Biochemist: The target is a SnoaL-like protein from Actinomycetes: MNCLHRLMVSHHDHLADWLSEGKPGSFQAFLDAHDPDFSLVTVPGELLDLAALRSGLSRGGGSRPGLRIRISDMTHLIPGVCQFREQHEVDNRVVDMRIVTAVVRDGRVLGLQETARPVAED

The starting nanobody, numbered sequentially, is: QVQLQESGGGLVQAGGSLRLSCAASAANFSEIDFGWYRQAPGKERAAAAAAYRNGVTSAADSVKGRFTISRDNAKNTVYLQMNSLKPEDTAVYYCAANSGGRLIDSYWGQGTQVTVSS

Predicted complex (target, then binder):
Amino acid sequence: MNCLHRLMVSHHDHLADWLSEGKPGSFQAFLDAHDPDFSLVTVPGELLDLAALRSGLSRGGGSRPGLRIRISDMTHLIPGVCQFREQHEVDNRVVDMRIVTAVVRDGRVLGLQETARPVAED
Amino acid sequence: QVQLQESGGGLVQAGGSLRLSCAASAANFSEIDFGWYRQAPGKERAAAAAAYRNGVTSAADSVKGRFTISRDNAKNTVYLQMNSLKPEDTAVYYCAANSGGRLIDSYWGQGTQVTVSS
Repeated sequence: MNCLHRLMVSHHDHLADWLSEGKPGSFQAFLDAHDPDFSLVTVPGELLDLAALRSGLSRGGGSRPGLRIRISDMTHLIPGVCQFREQHEVDNRVVDMRIVTAVVRDGRVLGLQETARPVAED
Repeated sequence: QVQLQESGGGLVQAGGSLRLSCAASAANFSEIDFGWYRQAPGKERAAAAAAYRNGVTSAADSVKGRFTISRDNAKNTVYLQMNSLKPEDTAVYYCAANSGGRLIDSYWGQGTQVTVSS
């Protein structure tokens, strides 16, 4: 089984399509995957609801040329709750990686909490 | 908390080159991703190039091979080298930034005009 895995992959593929190519249908599909009570805790610790997420991303179409997002190493903690690695790539080169806890309700993303490591320079 | 100031715009003949600069006032410049955007007359603002904090860069298909984004962490400056300029590159060019791997650009410069004459 992995309807949670399929949901997370689809959700992040729609986001990457929007950010890389600016496809309006992808943005709408991304937004439609969220529960109305959605909340996101960002890496810096901001708490965003769905309206804030929509507003912040609405100008981002095409802003990340070549971006793909890979989901891996998913662990199912309890029904509707998973953790996974989210890796951002541009032209097959890693630009960011985060560990995400996701909460799903009724087939929609209810919550995301993201943690990332600083990019090492030396 | 990040302030961005573009410079280097101006009038240039088609086929020419121009280098834009974006001076950034930020405590953690090396942890910031940057982008260059442009807005042509009557068009929506569009991304031209992105530079990630780990050194990876990308460019929109319309400018790939002609525009190169780069960053100088020692000078807190981001550059856009524009070669083989075409009249359709005429636009206001904006520097933008986001901190810490965010996908939402939170900081924007005021823009610099580039005009490419035929």

Structural biologist: All structures here are predicted, and every binding outcome is computed from them rather than measured.

Biochemist: The first candidate carries Gly101His and Ile104Val, both in CDR3. How does it fare?

Structural biologist: It is predicted to be beneficial and becomes the incumbent. His101 keeps glycine's backbone hydrogen bond to target Arg98, adds a hydrogen bond to Asp96, and packs against the target's Val43, Asp96 and Ala116. The smaller Val104 retains target Leu57 but loses Gly56. Histidine may fill unused space, though neither mutation is tested alone.

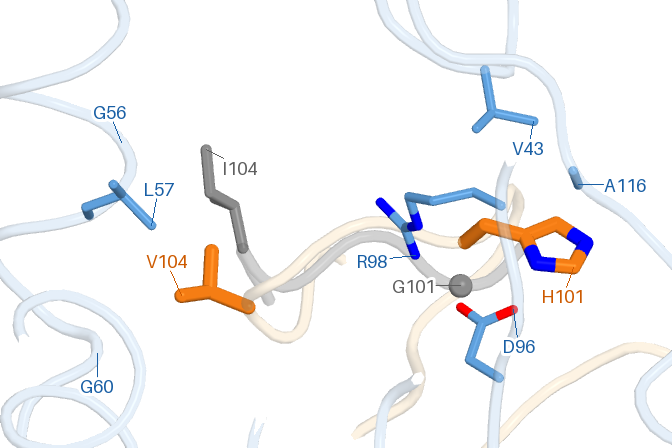
Gly101His and Ile104Val near target Leu57, Asp96 and Arg98, with old side chains gray, new ones orange and target residues blue. The close-ups each come from a single predicted structure, whose polar contacts are dashed; a bond that most other predictions lack is treated as absent in the text.

Biochemist: What about Arg53Leu and Val56Met in CDR2, with His101Ile?

Structural biologist: That comes out far behind in the prediction, with no reliable pose. Arg53 forms a salt bridge with target Asp96 in the incumbent, and His101 hydrogen-bonds to it. Hydrophobic replacements can do neither, which may explain the loss.

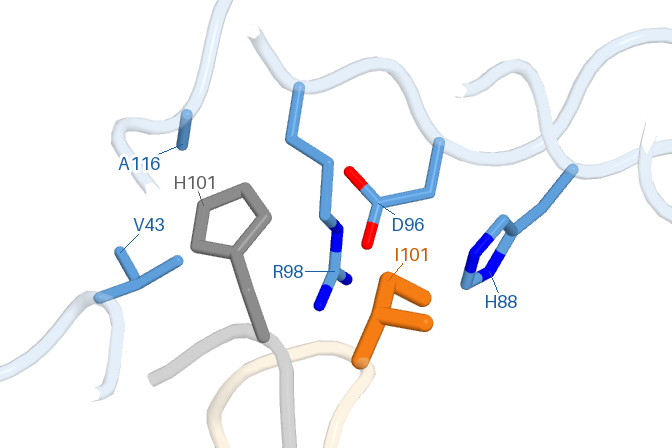
His101Ile laid onto the earlier pose, near target Val43, Asp96 and Arg98.

Biochemist: And Tyr52Met in CDR2 with Arg102Lys in CDR3?

Structural biologist: Much less likely to bind, by the model, which cannot place it confidently. The incumbent's Tyr52 lies against target Arg64, Val90 and Val95, while Arg102 pairs with target Glu46. Lysine preserves the charge, so perhaps arginine's shape matters, or the aromatic ring, or both.

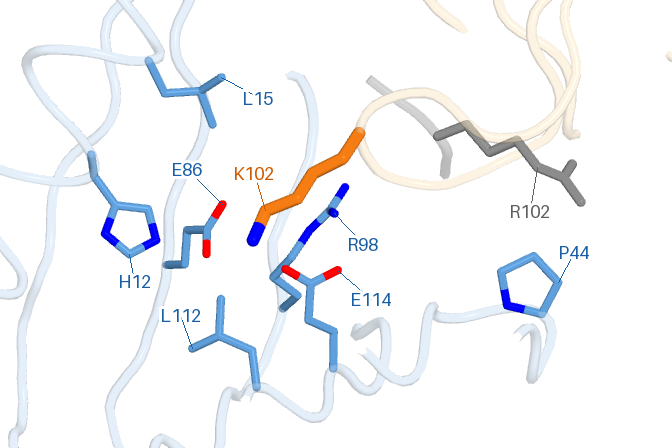
Arg102Lys laid onto the earlier pose, near target Pro44, Glu86 and Glu114.

Biochemist: What does Asn54Thr do in CDR2?

Structural biologist: It is predicted to be neutral, so the incumbent stays. A hydrogen bond to the backbone of target Val94 gives way to packing against Val95, apparently an even trade.

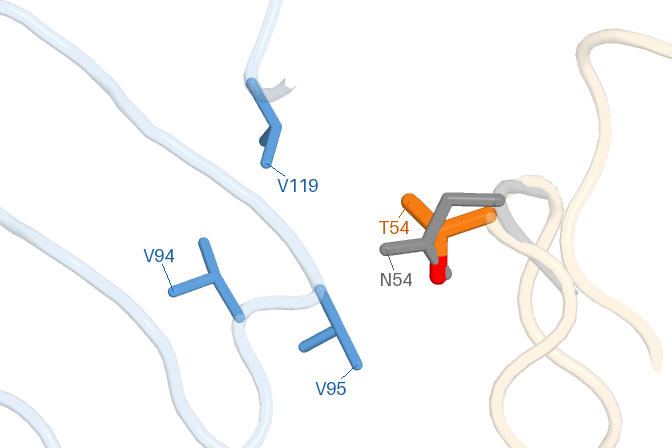
Asn54Thr beside target Val94, Val95 and Val119.

Biochemist: How about Arg53Leu with Val56Phe?

Structural biologist: The prediction puts it far behind, without a trustworthy pose. Leucine cannot keep the salt bridge to target Asp96, and phenylalanine may crowd the spot where valine meets target Arg93 and Val95.

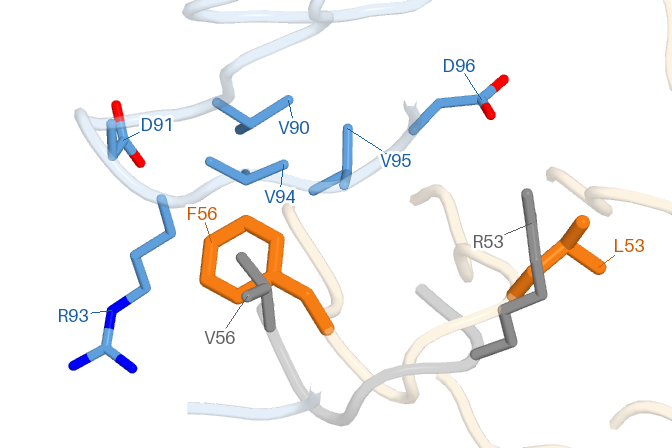
Val56Phe and Arg53Leu near target Arg93, Val95 and Asp96.

Biochemist: And Gly100Lys in CDR3?

Structural biologist: That is predicted to be deleterious. Glycine grazes target Val43 and Pro44, and lysine only brushes Pro44. Next door, the binder's His101 loses its hydrogen bonds to target Asp96 and Arg98, suggesting that a side chain here disturbs the loop.

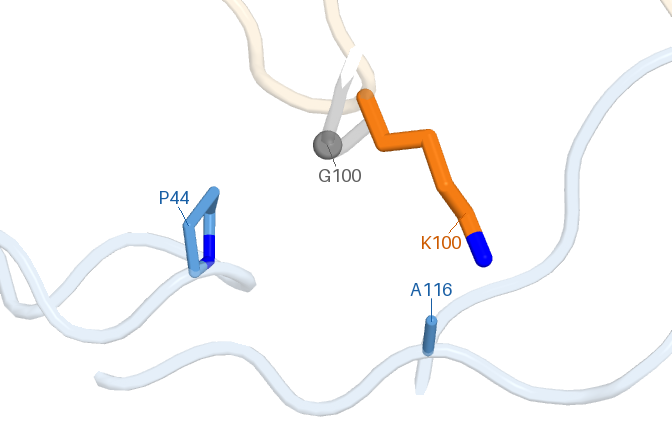
Gly100Lys near target Pro44 and Ala116.

Biochemist: What happens with Asn98Ser and Asp105Ile, also in CDR3?

Structural biologist: The candidate is less likely to bind, by the model. Ser98 gains a hydrogen bond to target Arg64, but Ile105 gives up aspartate's salt bridge to it. The binder's Arg53 and His101 also lose their polar bonds to target Asp96, which may contribute.

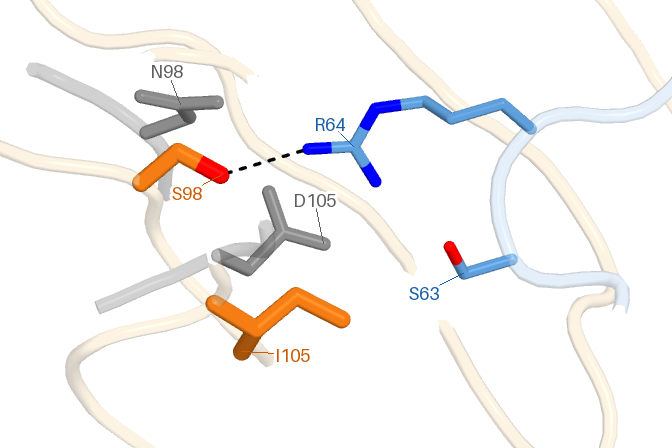
Asp105Ile and Asn98Ser beside target Ser63 and Arg64.

Biochemist: How does Arg102His do?

Structural biologist: It is predicted to be strongly deleterious. Histidine rests against target Pro44 instead of bridging to Glu46, and the binder's Leu103 loses target Leu15 and Leu19. A shorter, mostly uncharged side chain seems a poor substitute for arginine.

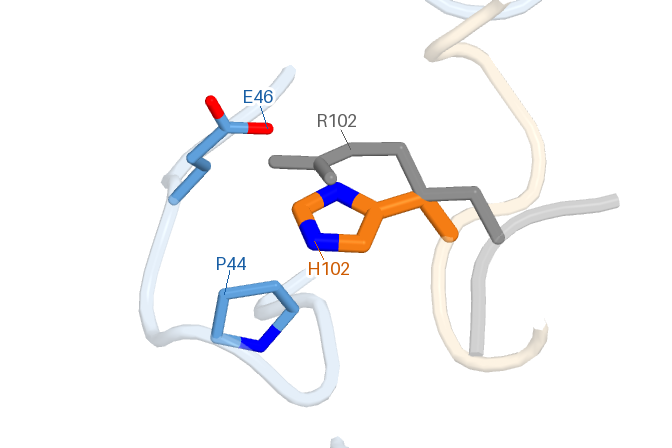
Arg102His with target Pro44 and Glu46.

Biochemist: And Asn54Met together with His101Ile?

Structural biologist: It falls far behind in the prediction, and the pose moves. Methionine loses the hydrogen bond to target Val94. Isoleucine keeps the backbone bond to target Arg98 and packs against Val43 and Pro44, but loses Asp96. Either missing polar contact could matter.

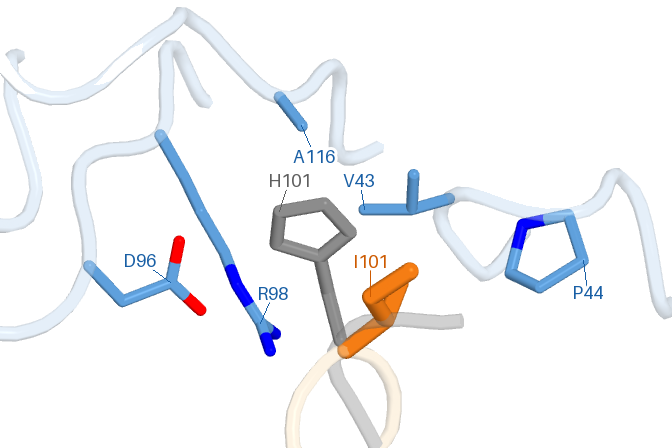
His101Ile among target Val43, Pro44, Asp96 and Arg98.

Biochemist: What about Leu103Tyr in CDR3?

Structural biologist: The model makes it less likely to bind. Leucine nestles among the target's helical Leu15, Leu19 and Leu57. Tyrosine keeps Leu57 but otherwise meets target Leu48 and Leu53, and hydrogen-bonds to Glu114. The original hydrophobic pocket apparently suits leucine better.

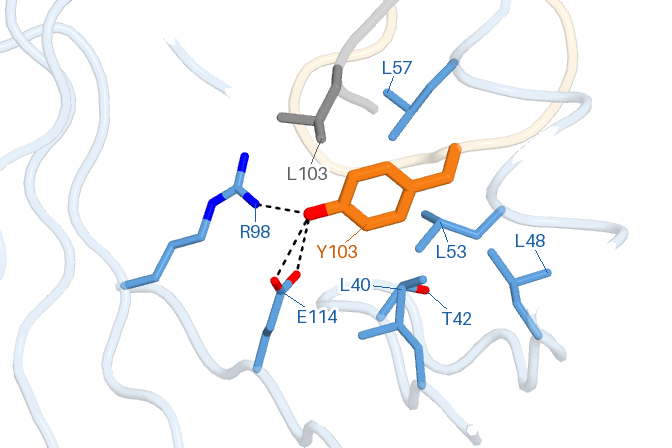
Leu103Tyr near target Leu48, Leu53 and Glu114, with the old binder laid onto the new pose.

Biochemist: Suppose Val56Tyr, Arg102Ile and Val104Gln come together?

Structural biologist: They are predicted to be strongly deleterious, and the pose is uncertain. Isoleucine cannot form the salt bridge to target Glu46, and two small hydrophobic contact residues become larger and more polar. Their effects cannot be separated.

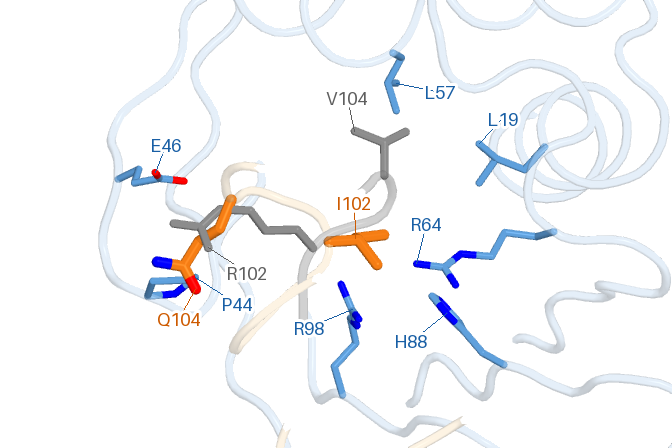
Arg102Ile and Val104Gln laid onto the earlier pose, near target Glu46 and Leu57.

Biochemist: And Tyr52Arg with Leu103Lys?

Structural biologist: Far less likely to bind, by the model, with no dependable placement. Both mutations put charge where the incumbent meets hydrophobic target residues, Val90 and Val95 for one and the leucine pocket for the other. Burying those charges is probably costly.

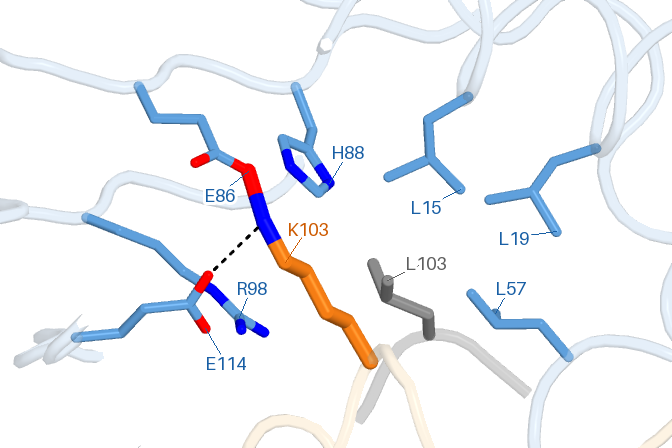
Leu103Lys with target Leu15, Leu19 and Leu57.

Biochemist: What does Asn98Lys do?

Structural biologist: It comes out ahead in the prediction and is the new incumbent. Asparagine only skims target Arg64, and lysine puts a like charge near it, while the binder's Asp105 loses its salt bridge there. Those contacts do not explain the gain. New hydrogen bonds from binder Tyr37 and Thr57 to target Ser63 and Arg93, respectively, may help.

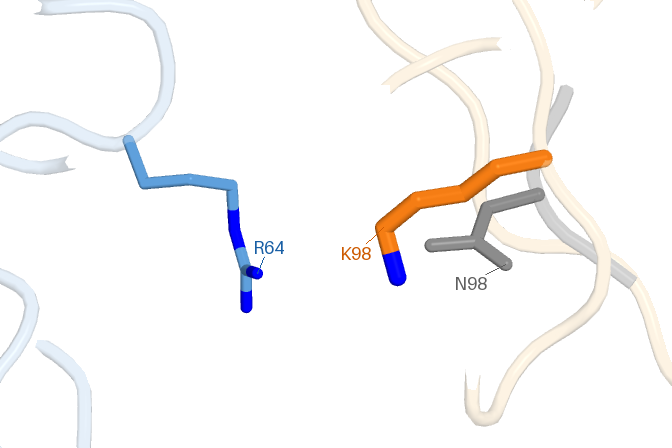
Asn98Lys beside target Arg64.

Biochemist: How about Glu31Arg in CDR1 with Gly100Val?

Structural biologist: The pair is predicted to be strongly deleterious. Both positions lose their faint target contacts. His101 also loses its hydrogen bond to target Asp96, and Leu103 leaves target Leu19, again suggesting that the loop prefers glycine.

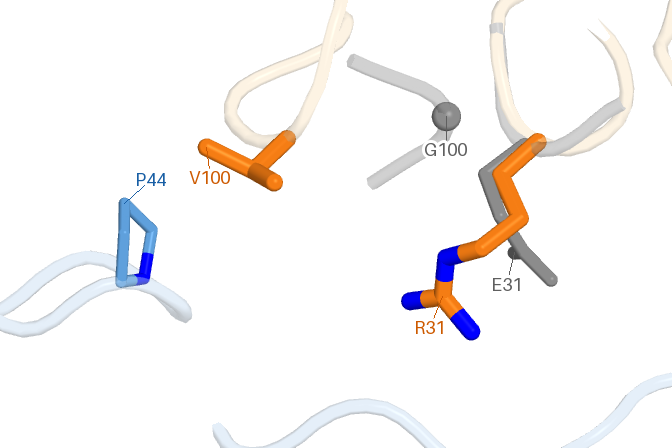
Gly100Val and Glu31Arg with target Pro44, the old binder laid onto the new pose.

Biochemist: And Gly100Ser with Leu103Asn?

Structural biologist: That lands far behind in the prediction, in an altered pose. Polar asparagine hardly reaches target Leu57 and abandons Leu15 and Leu19, while His101 loses its bonds to target Asp96 and Arg98. An emptied pocket and a disturbed loop could both contribute.

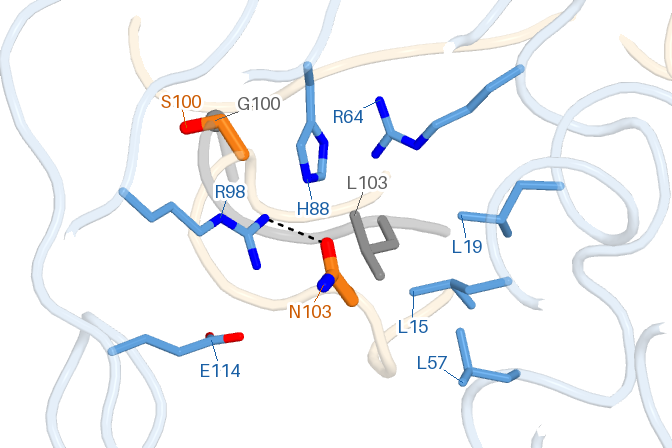
Leu103Asn and Gly100Ser near target Leu15, Leu19, Leu57 and Arg98.

Biochemist: What of Arg53Met, Gly100Arg and Arg102Tyr?

Structural biologist: By the model, binding is much less likely. The binder shifts, and positions 53 and 102 lose their salt bridges to target Asp96 and Glu46. Arg100 makes its own bridge to Asp96, but that apparently cannot compensate.

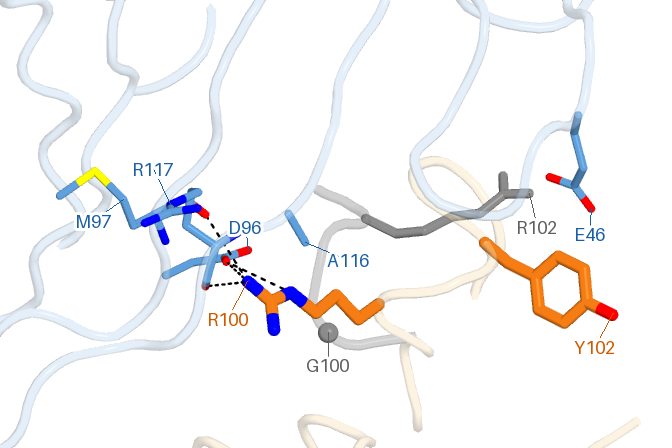
Arg102Tyr and Gly100Arg near target Glu46 and Asp96, with the old binder laid onto the new pose.

Biochemist: How do Glu31Ile and His101Val fare?

Structural biologist: They come out far behind in the prediction. Ile31 makes no lasting contact, and Val101 leaves histidine's partners for target Leu19 and His88. In this displaced pose Arg102 loses target Glu46, so histidine may help keep CDR3 in register.

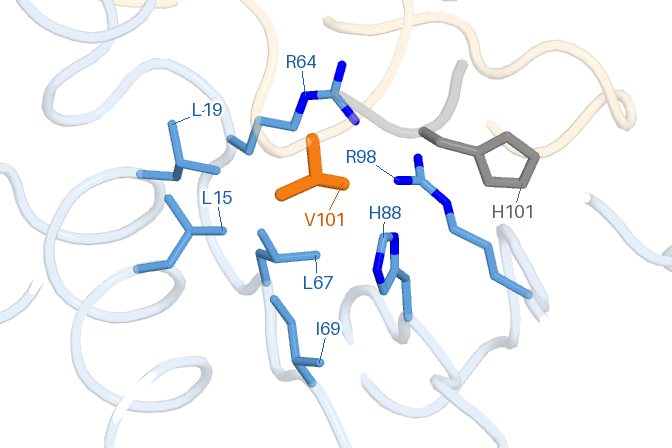
His101Val near target Leu19 and His88, with the old binder laid onto the new pose.

Biochemist: What does Asn54Thr do on the present incumbent?

Structural biologist: The prediction is about level, so Asn54 stays. Here threonine keeps the hydrogen bond to target Val94 and adds packing against Val95 and Val119, with no evident benefit.

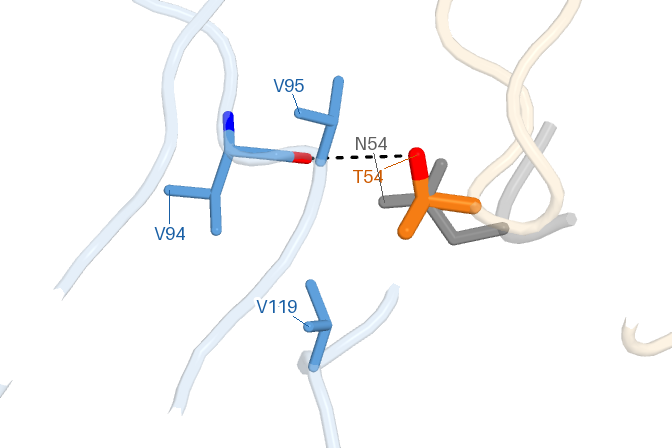
Asn54Thr with target Val94, Val95 and Val119.

Biochemist: And Glu31Arg with Ser99Glu and Asp105Tyr?

Structural biologist: This candidate is predicted to be beneficial and replaces the incumbent. Asp105 has no stable contact by this stage, whereas Tyr105 lies against target Arg64, as aromatic rings often do with arginine. Arg31 and Glu99 make no persistent contact, and His101 loses its hydrogen bond to target Asp96. Tyrosine is a plausible contributor, but no candidate isolates it.

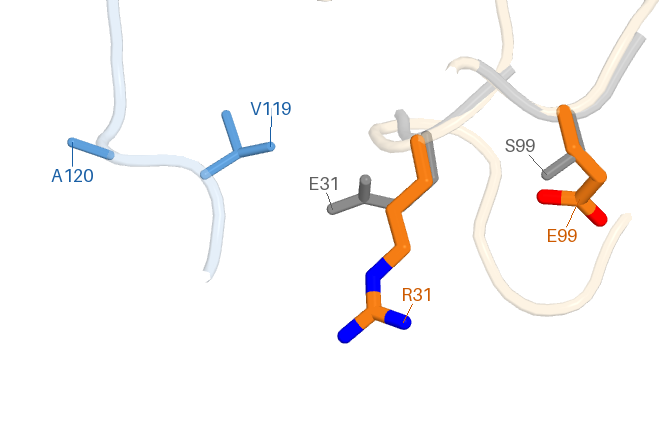
Glu31Arg and Ser99Glu with target Val119 and Ala120.

Biochemist: Which design is best overall?

Structural biologist: That one, far ahead of the start in the prediction and with a confidently modelled interface. It carries Glu31Arg, Asn98Lys, Ser99Glu, Gly101His, Ile104Val and Asp105Tyr: QVQLQESGGGLVQAGGSLRLSCAASAANFSRIDFGWYRQAPGKERAAAAAAYRNGVTSAADSVKGRFTISRDNAKNTVYLQMNSLKPEDTAVYYCAAKEGHRLVYSYWGQGTQVTVSS

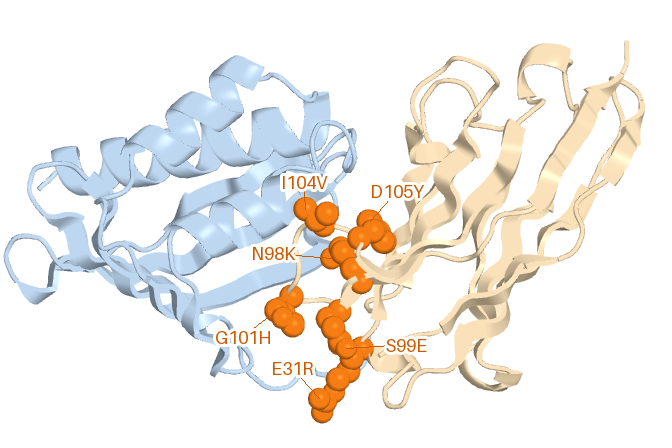
The final complex, target pale blue and binder pale orange, with side chains that differ from the start as orange spheres.

Biochemist: So what does this target want from a binder?

Structural biologist: The predictions favor a CDR3 with Arg102 reaching target Glu46, Leu103 filling the pocket of target Leu15, Leu19 and Leu57, and glycine at 100. Single mutations support each of those, as well as lysine at 98. Combined mutations point to His101 against target Val43 and Arg98, Val104 against target Leu57, and Tyr105 against target Arg64.

In CDR2, also on combined evidence, they favor Arg53 paired with target Asp96, and aromatic Tyr52 and small Val56 around target Val95. Position 54 accepts asparagine or threonine. They disfavor replacing either salt-bridging arginine, adding a side chain at 100, and putting an aliphatic residue at 101 or a polar, charged or bulky one at 103.